A minibinder against the glutathione peroxidase homolog BsaA

The starting design is a helical minibinder of 76 residues that sits mainly on surface loops of BsaA, a glutathione peroxidase homolog from Staphylococcus epidermidis.

Target sequence: MSIYDIAVENYDGSTYLLKRYKGKVLIIVNTATNCTLNDQFNKLEMLYKKYHKYGLEILSFPCNDFNNQEPGLIKDIYRVYKYKFGITFPIHAKINVNGEHEHPLYTLLKCKQPGLFGSQIKWNFTKFVVDQQGNIVKRFLPCDNPNQMEKLIRQLLK

Starting design: SRRERHKRDARAILRLPPEEAGREAERHAKRYGGPDDDDLSPEDRLGSAASNLFLAALDDEDDRRRARRKLERLFR

Computed backbone of the complex, before any changes:
Amino acid sequence: MSIYDIAVENYDGSTYLLKRYKGKVLIIVNTATNCTLNDQFNKLEMLYKKYHKYGLEILSFPCNDFNNQEPGLIKDIYRVYKYKFGITFPIHAKINVNGEHEHPLYTLLKCKQPGLFGSQIKWNFTKFVVDQQGNIVKRFLPCDNPNQMEKLIRQLLK
Amino acid sequence: SRRERHKRDARAILRLPPEEAGREAERHAKRYGGPDDDDLSPEDRLGSAASNLFLAALDDEDDRRRARRKLERLFR
Repeated sequence: MSIYDIAVENYDGSTYLLKRYKGKVLIIVNTATNCTLNDQFNKLEMLYKKYHKYGLEILSFPCNDFNNQEPGLIKDIYRVYKYKFGITFPIHAKINVNGEHEHPLYTLLKCKQPGLFGSQIKWNFTKFVVDQQGNIVKRFLPCDNPNQMEKLIRQLLK
Repeated sequence: SRRERHKRDARAILRLPPEEAGREAERHAKRYGGPDDDDLSPEDRLGSAASNLFLAALDDEDDRRRARRKLERLFR
């Protein structure tokens, strides 16, 4: 199964297939505004601004699975992303990343890039990098600073 | 020393109940984790690695035991 066959839902309820991102390098990240790691939003935005014109996309998926750190309605969450954290990369509908109701995107990501002690997503701000051909090439762990991804992103975008 | 405090704090987190350990792992990453630049020191990489172990081991006692062993090797 290709990542490009997977449908995702934007914050506004509209759906699309990830095939629109063929030829782009993707960062896919499960996020939470109430997490102490939320300084990573600024670092992700800096990467996006630097590399978006060269073919980087960052796809954020609000997720409440870990310590209830992303509660509430998506329209309120979206405002926090936009106006508190200044996020300009795509923001999607809230999803689950583990368990019975996990989104098919995360089923694929976890299968292709397992983490520590198994494949399950362990916390907010787990990052996956996808190359221009749709291969999921690396998982970065919650406490891995987003700047650690920059060397790989440059290599992929050359 | 910072390294000795780090080691002591890290050991304590793995003995906390899961929900407390999760919160403390976030704080630990902030206190001992690396800077946001490209040149991470070995000490900053150590802080991030320890916090990732805590988060990975939250809900499984066998994983917590493995994490404790990995942590001891990491601080050697």

From binder helix 2, Glu26 reaches the target's Cys35, Thr36, Gln69 and Trp123. Helix 3 lies across the target's Leu141, Pro142 and Cys143, and joins helix 4 in surrounding target Phe117. All structures and changes in binding described here come from computer prediction, not from laboratory measurement.

The first variant is E26Y. Binder Glu26 hydrogen-bonds to the target's Thr36, Gln69 and Trp123 and rests against its Cys35. The variant ranks far worse than the start, and no reliable pose emerges. A bulky phenol probably cannot replace a carboxylate that accepts hydrogen bonds from several directions.

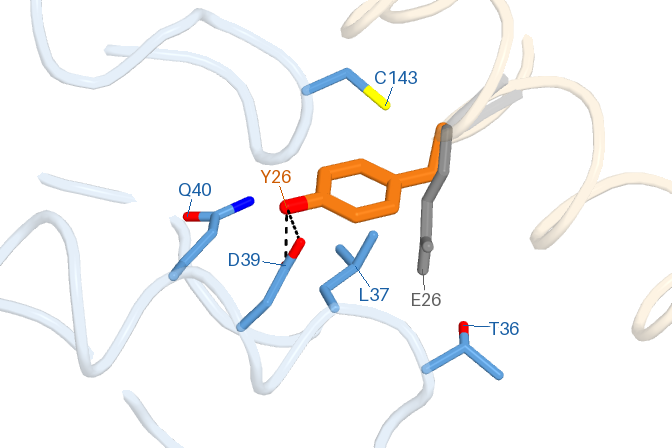
E26Y near target Thr36, Leu37 and Asp39, with the old binder laid onto the new pose, the old side chain gray, the new one orange and target residues blue. In every panel, a dashed line is a polar contact in that particular model; the text counts only contacts that most of the models share.

L55V shortens a binder leucine that lies against the target's Trp123 and Pro142. The predicted loss is large, and the binder's placement becomes uncertain. Valine may be too short to reach these rings, and it is also less suited to a helix.

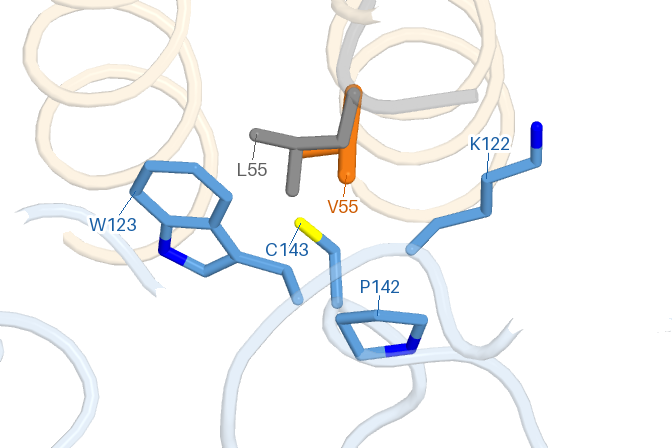
L55V beside target Trp123 and Pro142.

In binder helix 4, K70M replaces a lysine that flanks target Phe117. This mutation is predicted to destabilize the complex greatly. With no dependable pose, the contacts offer no explanation, although methionine's similar length suggests that the charge matters.

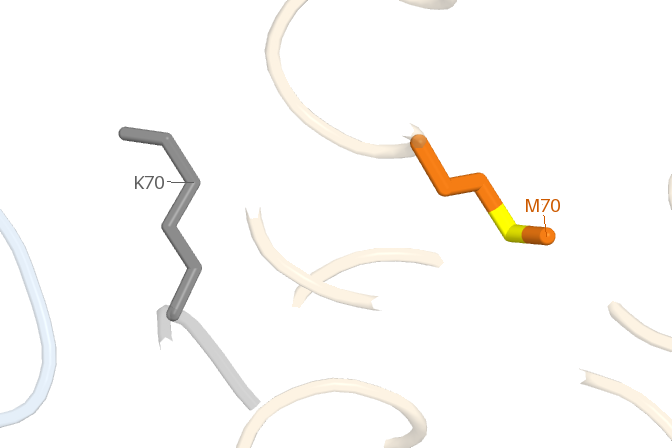
K70M, with the old binder overlaid on the new pose and no target residue near enough to draw.

E26M offers a flexible, nonpolar chain in place of the glutamate bonded to the target's Thr36, Gln69 and Trp123. It ranks far worse and has no well-defined pose. Length and flexibility are apparently not enough without the carboxylate.

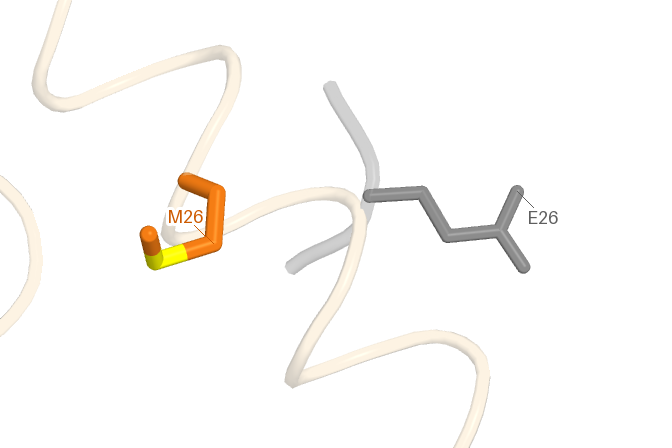
E26M, with the old binder overlaid on the new pose and no target residue in drawing range.

D36S alters a binder loop aspartate that touches target Lys43 and hydrogen-bonds through its backbone to target Asn147. The result is a predicted loss. Serine only grazes these residues, although the neighboring binder backbone gains hydrogen bonds to the target's Lys43 and Asn145. A negative charge near the lysine may be worth more than those bonds.

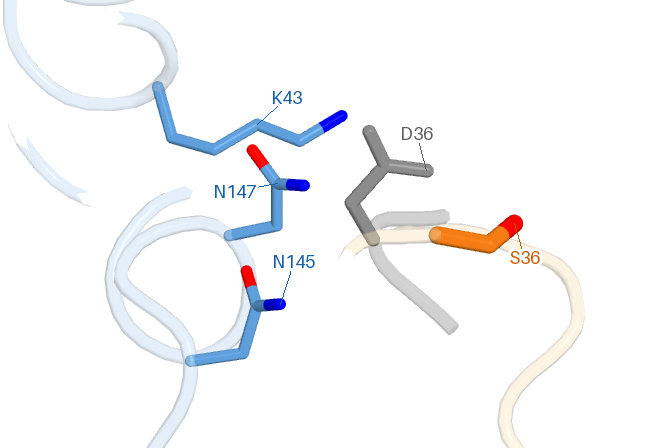
D36S with target Lys43, Asn145 and Asn147.

E26D/S51I shortens the hydrogen-bonding glutamate and enlarges a binder serine that rests on target Cys143. The pair is predicted to be strongly deleterious, leaving no trustworthy pose. Aspartate may fall short of its partners, or isoleucine may crowd the cysteine; the two effects cannot be separated.

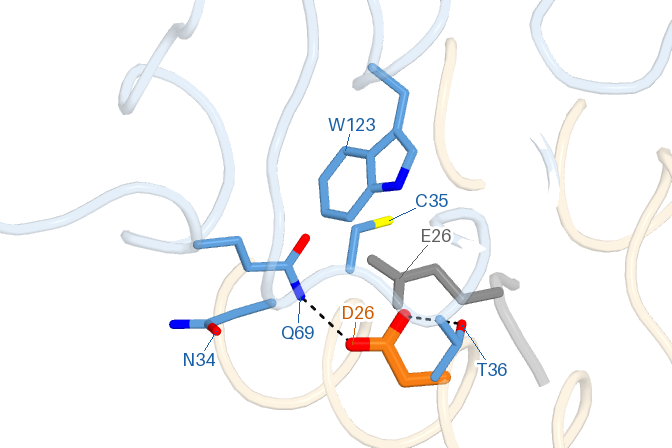
E26D among target Cys35, Thr36, Gln69 and Trp123.

D63Q/A67W changes two residues of binder helix 4, both in contact with target Phe117. The variant ranks far worse and cannot be placed with confidence. Tryptophan could overfill the space beside the phenyl ring, though the loss of the aspartate may also contribute.

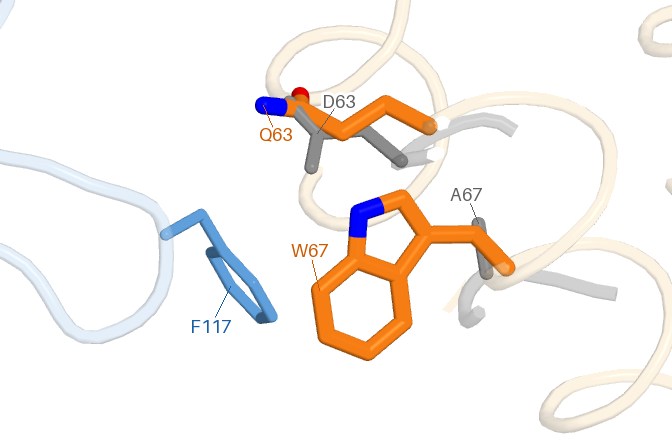
D63Q and A67W around target Phe117.

D36S/P42D again replaces the aspartate beside target Lys43, along with a helix 3 proline that has no steady target contact. The combination is predicted to destabilize the complex. Binder Ser36 brushes the target's Asn145 and Pro146, while Asp42 makes no lasting contact. Binder Asp37 gains a salt bridge to target Lys43, which seemingly does not compensate.

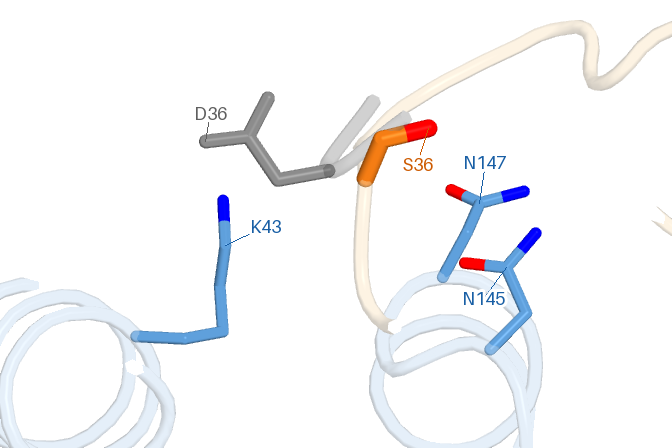
The D36S mutation of this pair, near target Lys43, Asn145 and Asn147.

K30H/D37L changes two peripheral binder residues, which lightly touch target Thr36 and Asn147, respectively. Together the mutations are predicted to be neutral, and they are not kept. The histidine remains marginal, the leucine settles against target Asn145, and binder Glu26 loses its packing against target Thr36. Small gains and losses may cancel.

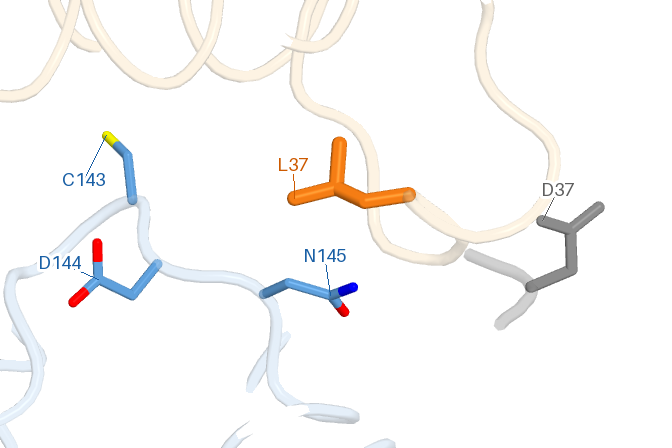
D37L near target Asp144 and Asn145, with the old binder overlaid on the new pose.

L40T replaces a binder loop leucine that just reaches target Gln148. It ranks worse. Threonine has no steady target contact, and binder Glu26 no longer packs against the target's Cys35 and Thr36, so the leucine may help position the binder indirectly.

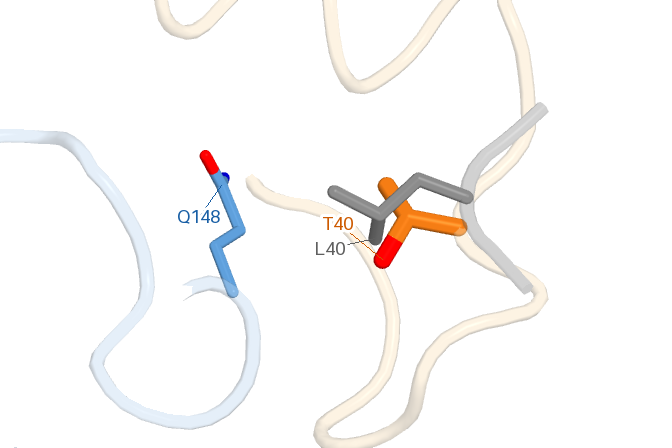
L40T beside target Gln148.

N52Y mutates a helix 3 asparagine that lies against the target's Leu141 and Cys143, hydrogen-bonding to that cysteine's backbone and to target Asp144. A large predicted loss follows, with no settled pose. The ring is probably too big for a site where a compact amide both fits and bonds.

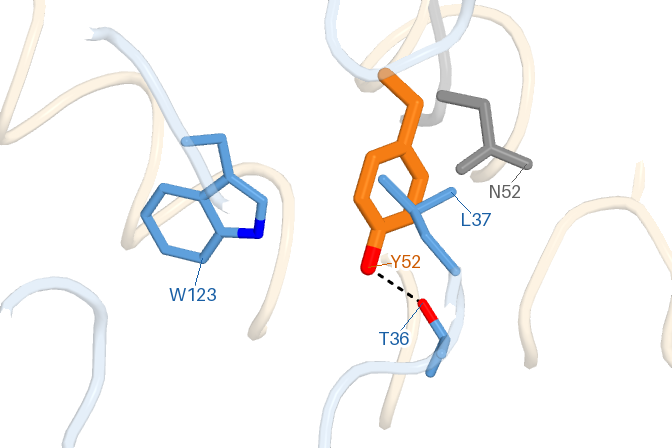
N52Y near target Thr36, Leu37 and Trp123, with the old binder overlaid on the new pose.

R23H/A56E replaces an arginine that skims target Asn67 and an alanine that contacts the target's Leu116 and Phe117, with a backbone hydrogen bond to its Lys122. The variant ranks better and becomes the running best. Binder His23 packs against and hydrogen-bonds to Asn67. Binder Glu56 bonds to the Leu116 backbone and lies along the target's Leu116, Phe117, Lys122 and Leu141. Either mutation could account for the gain.

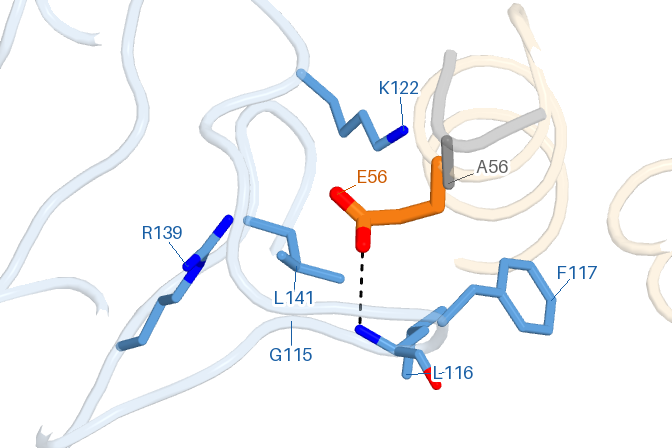
A56E among target Leu116, Phe117, Lys122 and Leu141.

H23R reverts the histidine bonded to target Asn67, leaving A56E as the only mutation. There is a slight predicted gain, and this variant is the new running best. Arginine touches Asn67 without the hydrogen bond, so the contacts do not explain the small difference. The reversion does assign the earlier gain to binder Glu56, which probably benefits from its longer reach, its hydrogen bond and the nearby charge of target Lys122.

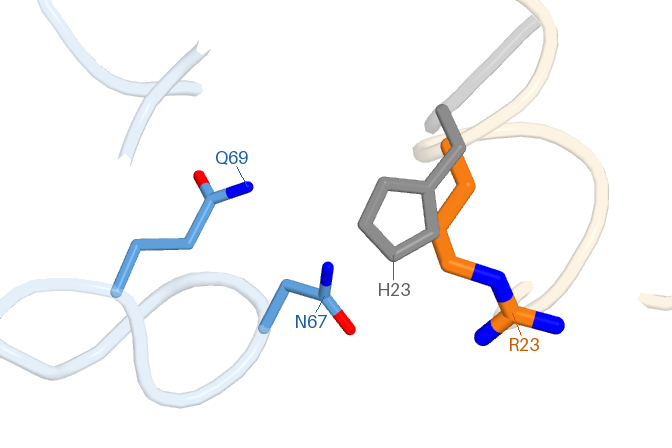
H23R beside target Asn67 and Gln69.

L58M exchanges a binder loop leucine that leans on target Trp123. The change is predicted to be deleterious. Methionine still meets the indole, but contacts shift elsewhere, and binder Lys30 loses a salt bridge to target Asp39. The branched leucine may seat the binder more precisely.

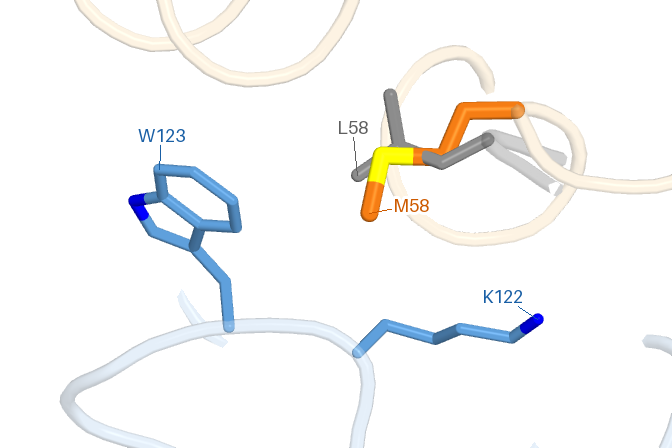
L58M beside target Lys122 and Trp123.

S48T adds a methyl group to a helix 3 serine that, in the running best, only brushes target Cys143. It is predicted to stabilize the complex and is carried forward with A56E. Threonine packs against the cysteine, as binder Ala29 now does, and binder Glu26 regains its packing against target Thr36. The methyl group plausibly fills a small gap.

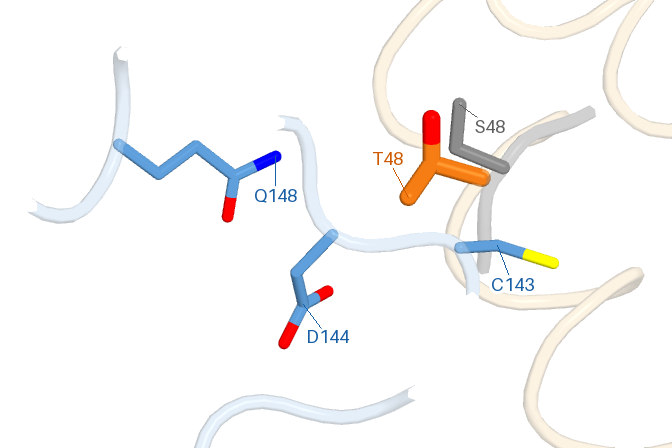
S48T with target Cys143, Asp144 and Gln148.

D36F/E56Q removes two binder charges: the aspartate against the target's Lys43, Asn145 and Asn147, and the glutamate bonded to its Leu116 backbone. The variant ranks far worse than the running best and yields no convincing pose. Both acids lie near target lysines, so lost attraction is a reasonable guess, but neither mutation can be blamed alone.

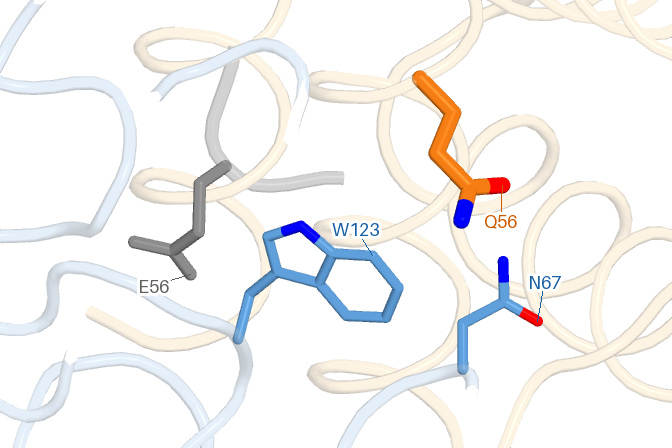
E56Q near target Asn67 and Trp123, with the old binder overlaid on the new pose.

D38T/D59Y replaces one binder aspartate close to the like charge of target Glu150 and another that forms a salt bridge with target Lys122. The ranking is essentially unchanged, so the running best stands. Threonine lightly touches the target's Asn147 and Glu150, and tyrosine lies against Lys122. Relief of repulsion may offset the lost salt bridge.

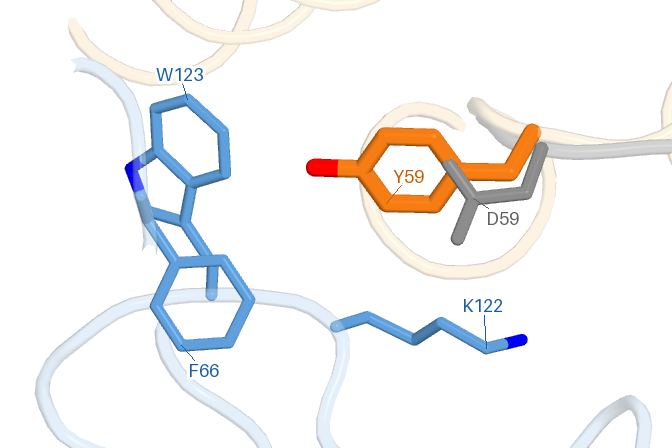
D59Y with target Phe66, Lys122 and Trp123.

L58P puts proline in place of the binder leucine on target Trp123. The predicted loss is large. Proline contacts target Phe117 instead, while binder Glu26 and Ala29 lose their packing against target Cys35 and Cys143, respectively. Its constrained backbone probably reshapes the loop and shifts the binder.

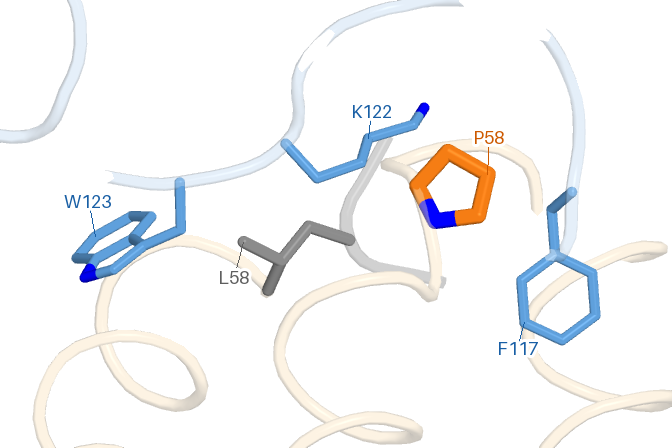
L58P with target Phe117, Lys122 and Trp123.

The best design overall is S48T/A56E. It ranks far better than the start, and its interface is predicted with moderate confidence.

Final design: SRRERHKRDARAILRLPPEEAGREAERHAKRYGGPDDDDLSPEDRLGTAASNLFLEALDDEDDRRRARRKLERLFR

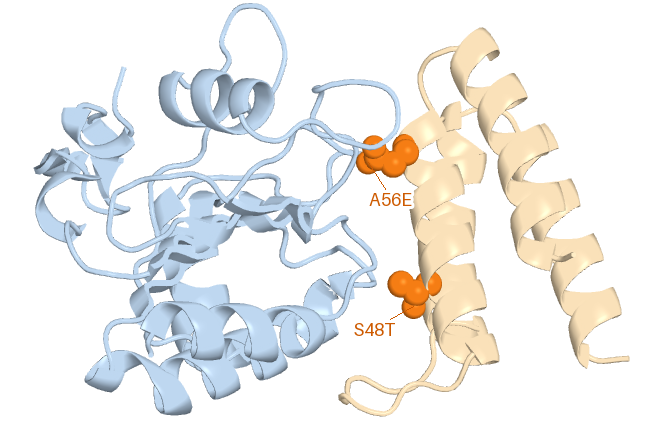
The whole final complex, with the target pale blue, the binder pale orange and the side chains of binder Thr48 and Glu56 as orange spheres.

Against BsaA, the predictions favor closely fitted polar side chains alongside hydrophobic packing. The polar anchors are binder Glu26 for the target's Thr36, Gln69 and Trp123, binder Asn52 for its Cys143 and Asp144, and binder Glu56 for its Leu116 backbone. Aspartate is favored at binder position 36, near target Lys43, and threonine at 48, against target Cys143. Leucines at binder positions 55 and 58 cover target Trp123, while helix 4, including Lys70, is best left intact around target Phe117.

The predictions disfavor tyrosine or methionine at binder position 26, an aromatic ring at 52, and the tested replacements for the leucines at 40, 55 and 58. Paired changes at binder positions 30 and 37, or 38 and 59, are tolerated but bring no predicted gain.